# Substitutions in an antibody Fv against an Rrf2 family regulator

The target is an Rrf2 family transcriptional regulator from Calditrichota.

Target sequence: MQLSMLGEYSLRAMLFLANEKDGTIVRISDIADEWDIPEKFLRKIIPMLNNAGLIQTIRGKNGGVRLAKNAEMITPLHILEAVEGEYVLHRCFIDNKLCQRSSWCAMHIFWRETQQKFKELLSSKTLLQLVEEIRESKRHLKQSARTISEMSVED

Starting Fv, with heavy (HC) and light (LC) chains each numbered sequentially: VH: QVQLQQPGAELVRPGASVKLSCKASGYSSYLGNINWFKQRPDQGLEWIGRIGSNFGFTHYNQKFKDKAILTVDRSSSTAYMQLSSLTSEDSAVYYCTRRYTGEDSGYPLLYWGQGTSVTVSS VL: DVVMTQTPLSLPVSLGDQASISCRSSQTVLDDDGNNLLHWYLQKPGQSPKLLIYKASNRFSGVPDRFSGSGSGTDFTLKISRVEAEDLGVYFCSQYDNYRYTFGGGTKLEIK

All structures are computed models, and the binding outcomes drawn from them are predictions, not measurements.

## Step 1: HC Y30→P/R99→L

HC Y30, in CDR-H1, lies against target F16 and D30 and hydrogen-bonds to E34. HC R99, in CDR-H3, forms salt bridges with target D33 and D36. Replacing both likely makes a far looser binder than the starting baseline. No reliable complex emerges, perhaps because neither proline nor leucine can hydrogen-bond to these carboxylates through its side chain.

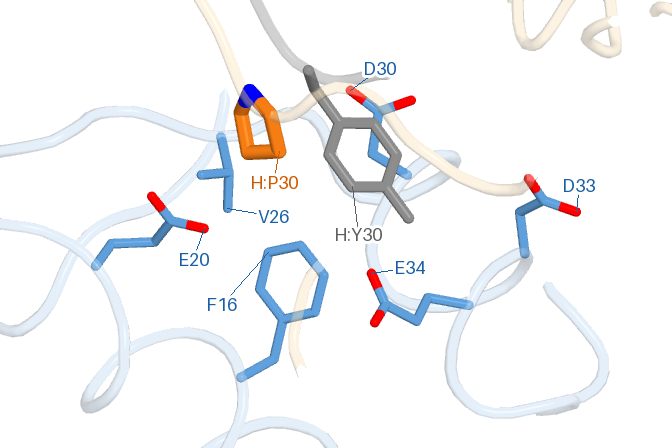
HC Y30→P near target F16, D30 and E34, with the old side chain gray, the new one orange and target residues blue. Each close-up shows one of several predicted models, with close polar atoms joined by dashes; the description keeps to bonds found in a majority of the models.

## Step 2: HC G52→K/Y107→F

HC G52 (CDR-H2) grazes target E34, and HC Y107 (CDR-H3) grazes target I37. With both substitutions, predicted binding improves, and this design becomes the baseline. In a shifted pose, HC K52 rests on target E34 and forms a salt bridge with D36, while HC F107 only brushes target D33. A positive charge plausibly suits this acidic patch, although the two effects cannot be separated.

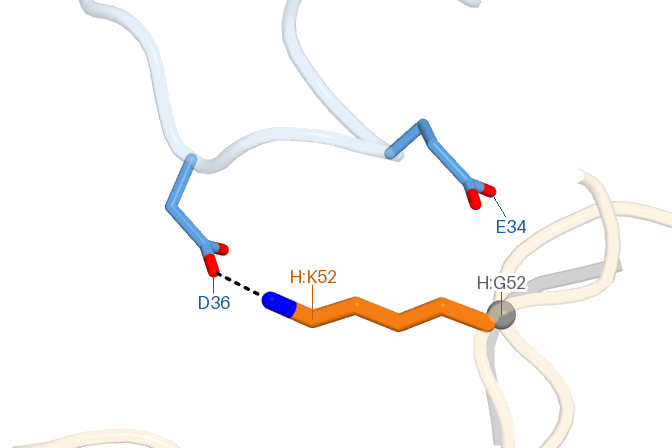
HC G52→K beside target E34 and D36.

## Step 3: HC K52→E/T101→R

HC K52 contacts target E34 and D36, and HC T101 (CDR-H3) sits against target D33. When both are replaced, predicted affinity falls sharply. The binder cannot be placed with confidence. Glutamate may be repelled by the acidic patch, or arginine may be too bulky.

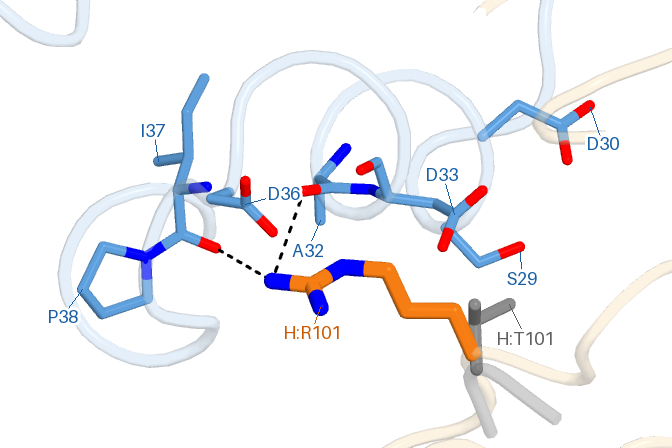
HC T101→R near target A32, D33 and D36.

## Step 4: HC Y30→S

HC Y30 contacts target F16, D30 and E34, hydrogen-bonding to the last. Following this substitution, the modeled complex shows impaired binding. Serine makes no persistent contact. It retains a hydroxyl but is probably too short to reach the target.

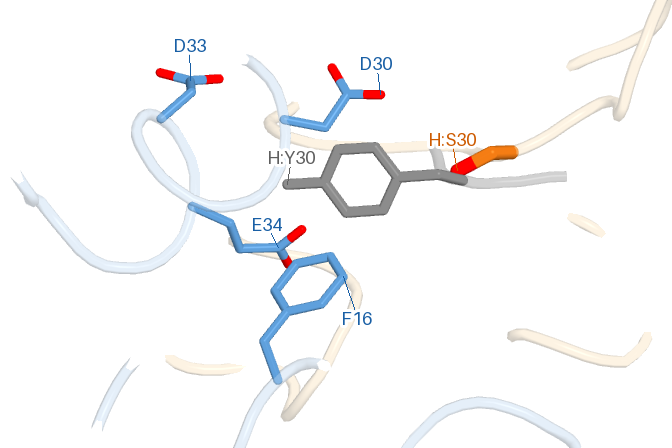
HC Y30→S with target F16, D30 and E34.

## Step 5: HC F55→Y

HC F55 (CDR-H2) nestles among target L15, N19, W35, V131 and I134. The predicted affinity with tyrosine exceeds that of the baseline, and the substitution is carried forward. The ring keeps these contacts except V131 and adds a hydrogen bond to the target L15 backbone, which may anchor it in this mostly hydrophobic pocket. The pose also shifts: HC R98 pairs with target D33 and HC T101 bonds to target E39, while HC D104 loses its salt bridge with target K40.

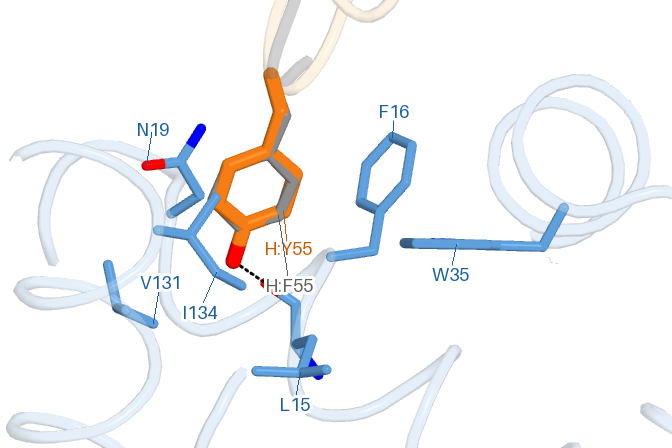
HC F55→Y among target L15, N19, W35 and I134.

## Step 6: HC R99→S/E103→D

HC R99 bridges target D33 and D36 and bonds to the D33 backbone, whereas HC E103 has no lasting contact. This variant is expected to bind much more loosely than the baseline. Its placement is uncertain. Loss of the arginine's charge is the likelier cause, though it is not tested alone.

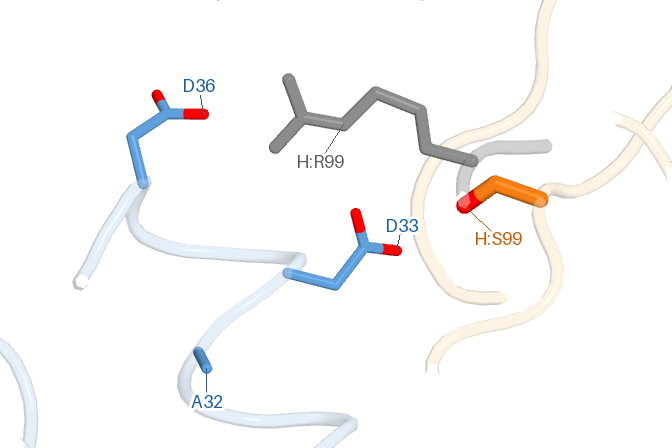
HC R99→S near target D33 and D36.

## Step 7: HC G32→E/LC Y96→E

HC G32 (CDR-H1) lightly contacts target D33, and LC Y96 (CDR-L3) hydrogen-bonds to target D36. The two glutamates likely make the binder far looser. No dependable binding mode is found. Each adds negative charge near a target aspartate, so repulsion is a reasonable explanation.

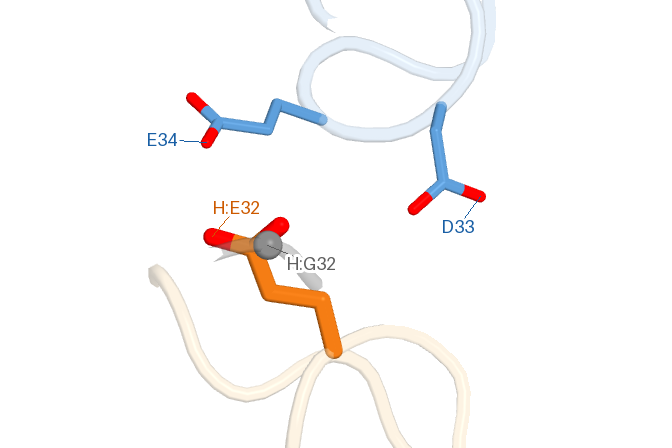
HC G32→E beside target D33 and E34.

## Step 8: HC Y30→F

In the current baseline, HC Y30 contacts target F16, D30, D33 and E34, hydrogen-bonding to the last two. With phenylalanine, computed binding worsens greatly. The ring retains only target F16 and D30, and LC Y96 loses its bond to target D36. Since only the hydroxyl is removed, its hydrogen bonds appear important.

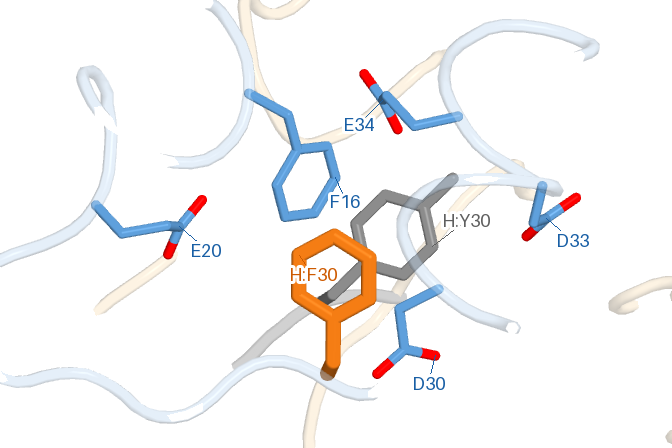
HC Y30→F with target F16, D30, D33 and E34.

## Step 9: HC K52→E/T101→P

HC K52 now rests on target E34, while HC T101 touches target A32 and D33 and hydrogen-bonds to E39. After both are changed, predicted affinity falls steeply. HC E52 sits close to the like charges of target E34 and D36. HC P101 contacts target S29 and D33 but lacks the bond to E39. Repulsion at HC position 52 would also fit step 3, although proline may contribute here.

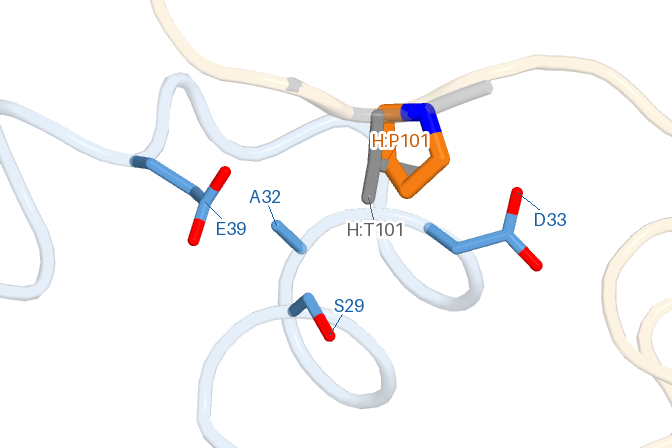
HC T101→P near target S29, A32, D33 and E39.

## Step 10: HC N33→P

HC N33 (CDR-H1) forms hydrogen bonds with target D33 that involve both residues' backbones. Following the change to proline, the complex shows severely impaired predicted binding. Proline still touches target D33, but the bonds vanish and the pose shifts. Its lack of a backbone NH and of a polar side chain probably accounts for this.

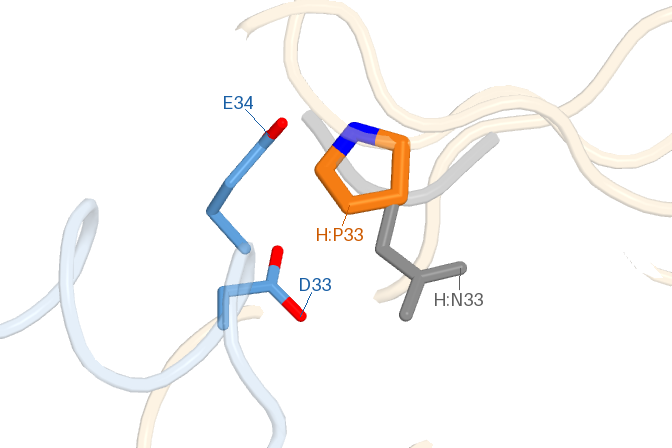
HC N33→P beside target D33 and E34.

## Step 11: HC N54→F

HC N54 (CDR-H2) lies against target F16 and E34, bonds to E20, and uses its backbone to bond to N19 and E34. The predicted affinity with phenylalanine trails the baseline by a wide margin. No trustworthy complex is obtained. A large nonpolar ring may crowd this closely bonded site.

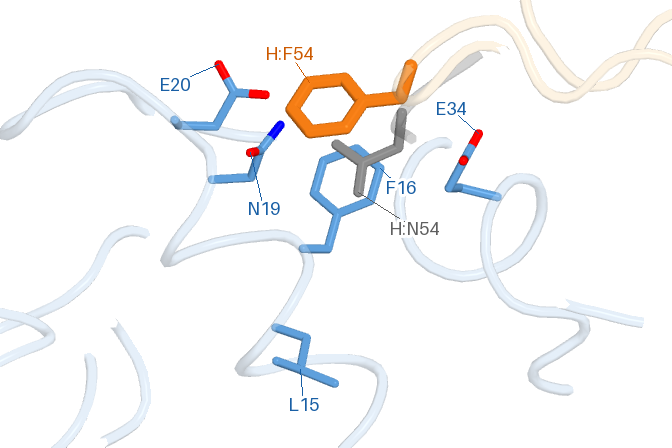
HC N54→F among target F16, N19, E20 and E34.

## Step 12: LC D32→Y/Y99→D

LC D32 (CDR-L1) has no stable contact, and LC Y99 (CDR-L3) lies against target D36. This variant is predicted to bind more tightly and becomes the baseline. LC Y32 reaches target M5 and F41, and LC Y96 gains packing against target D36. LC D99, however, puts a like charge near that aspartate. The new hydrophobic contact may outweigh the repulsion, but neither substitution is tested alone.

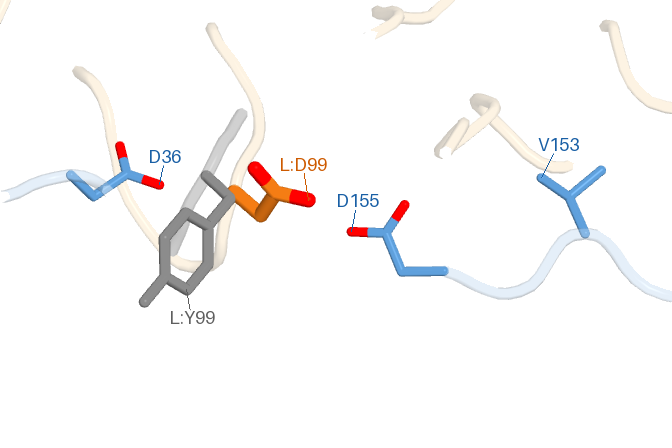
LC Y99→D near target D36.

## Step 13: HC G102→Y

HC G102 (CDR-H3) makes only marginal contact with target E39. Tyrosine here likely gives a looser binder than the baseline. It touches and hydrogen-bonds to target S29, but neighboring HC T101 loses its hold on target A32 and E39. The new contact apparently does not repay that loss.

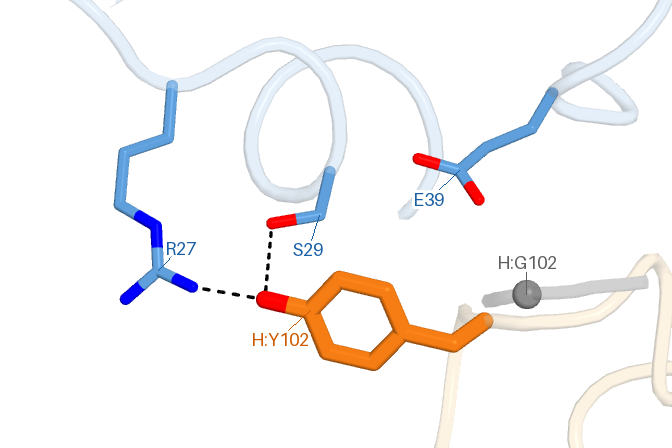
HC G102→Y near target R27, S29 and E39.

## Step 14: HC Y30→F

This substitution is now made in the baseline with the altered LC, where HC Y30 touches target F16, D30, D33 and E34 and bonds to both the side chain and backbone of E34. Predicted binding worsens. Phenylalanine keeps only target F16 and D30, the pose shifts, and HC N33 loses its bond to the target D33 backbone. The hydroxyl again seems to matter.

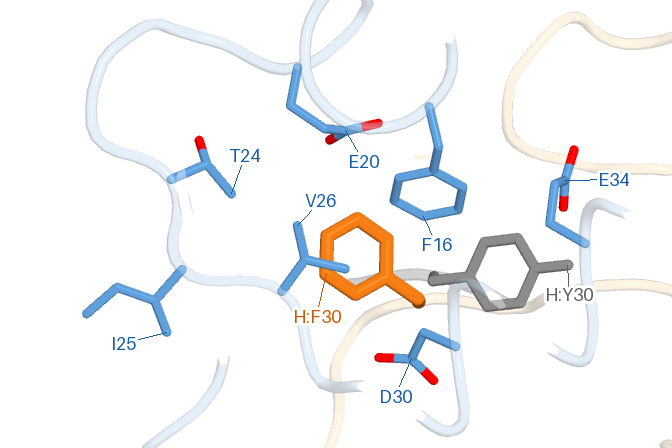
HC Y30→F with target F16, D30 and E34.

## Step 15: HC K52→G/Y55→F

Both substitutions restore starting residues. HC K52 contacts target E34 and D36, and HC Y55 bonds to the target L15 backbone. Predicted affinity holds roughly steady, and the baseline is retained. Glycine gives up the salt bridge, while phenylalanine loses the L15 bond but regains target V131. HC N54 adds a bond to the target F16 backbone, which may partly compensate. Despite steps 2 and 5, the lysine and tyrosine appear dispensable as a pair in this background.

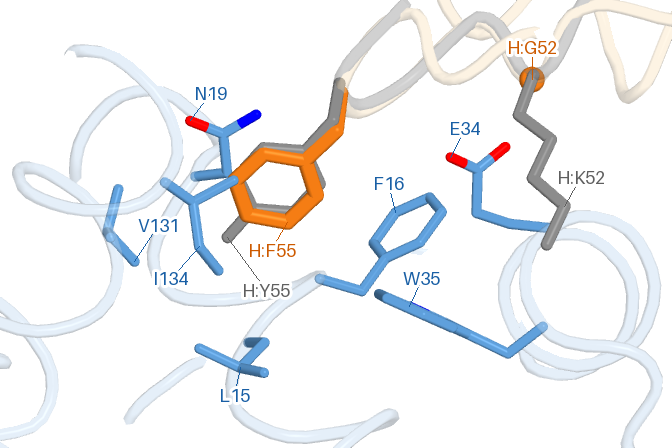
HC K52→G/Y55→F with target L15, E34, W35 and V131.

## Step 16: HC Y30→F/D104→N

HC Y30 bonds to target E34. HC D104 (CDR-H3) contacts target K40, bonds to its backbone and forms a salt bridge with R43. Following both substitutions, the model shows greatly impaired binding. HC F30 packs without hydrogen bonds, HC N104 disengages, and HC N33 leaves target D33 as the pose shifts. The drop exceeds that in step 14, suggesting that the aspartate also contributes.

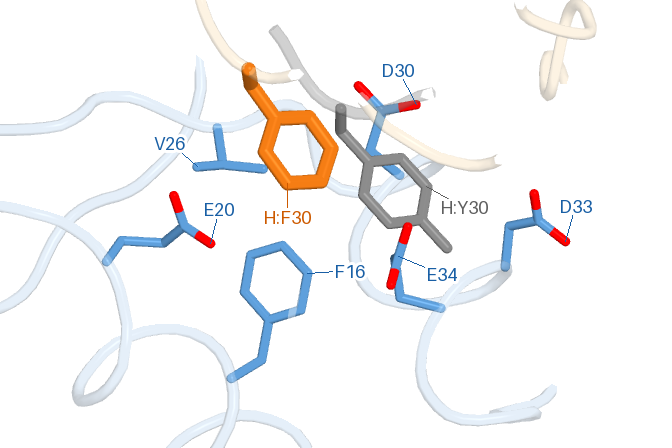
HC Y30→F near target F16, D30 and E34.

## Step 17: HC Y30→M/G32→A

HC Y30 spans target F16, D30, D33 and E34, and HC G32 skims target D33. The expected affinity of this variant trails the baseline considerably. Methionine reaches only target F16 and D30, alanine grazes target E34, and HC N33 loses target D33 in a shifted pose. The missing tyrosine bonds are a likely cause, and the added methyl may also disturb the loop.

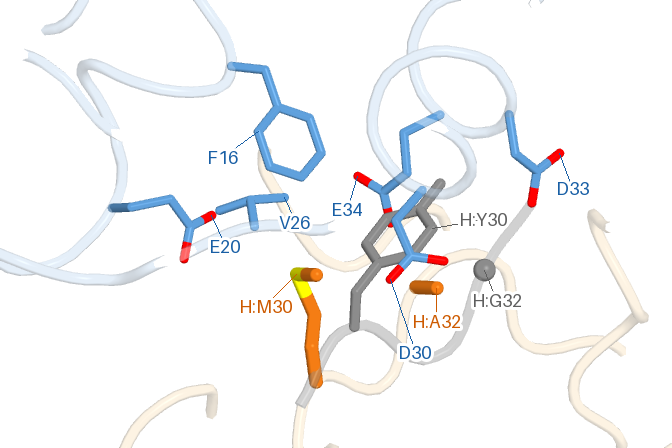
HC Y30→M/G32→A with target F16, D30, D33 and E34.

## Final design

The best design is that of step 12, carrying HC G52→K/F55→Y/Y107→F and LC D32→Y/Y99→D. Its interface is modeled with confidence, and it is predicted to bind far better than the starting Fv.

Final sequence: VH: QVQLQQPGAELVRPGASVKLSCKASGYSSYLGNINWFKQRPDQGLEWIGRIKSNYGFTHYNQKFKDKAILTVDRSSSTAYMQLSSLTSEDSAVYYCTRRYTGEDSGFPLLYWGQGTSVTVSS VL: DVVMTQTPLSLPVSLGDQASISCRSSQTVLDYDGNNLLHWYLQKPGQSPKLLIYKASNRFSGVPDRFSGSGSGTDFTLKISRVEAEDLGVYFCSQYDNDRYTFGGGTKLEIK

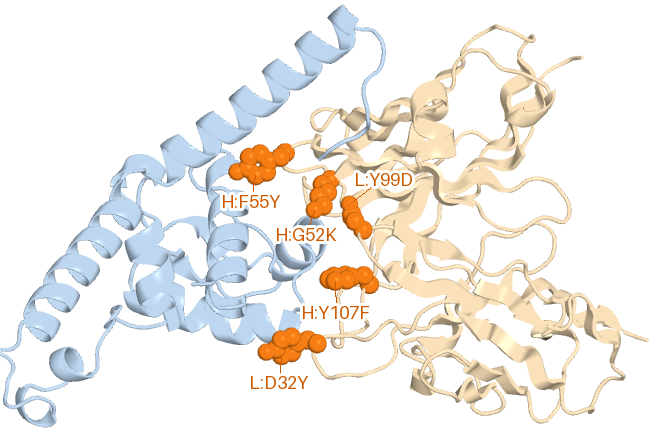
The final complex, with the target pale blue, the binder pale orange and side chains that differ from the start as orange spheres.

## What the predictions favor

The interface centers on acidic target residues D30, D33, E34 and D36. The predictions favor meeting them with hydrogen-bond donors and positive charges: tyrosine at HC 30, asparagine at HC 33, and arginines at HC 98 and 99. The evidence is firmest for HC Y30, which appears to need both its reach and its hydroxyl. HC 52 accepts lysine or glycine.

Around this center, the models favor an aromatic HC 55 in the target's L15/W35/I134 pocket, a small polar HC 54 by target N19 and E20, and an acidic HC 104 by target K40 and R43. LC Y32 against target M5 and F41 is a probable asset.

The predictions argue against proline at HC 33 and bulky rings at HC 54 or 102. They also generally disfavor new negative charge facing the acidic patch, although LC D99 is tolerated alongside LC Y32.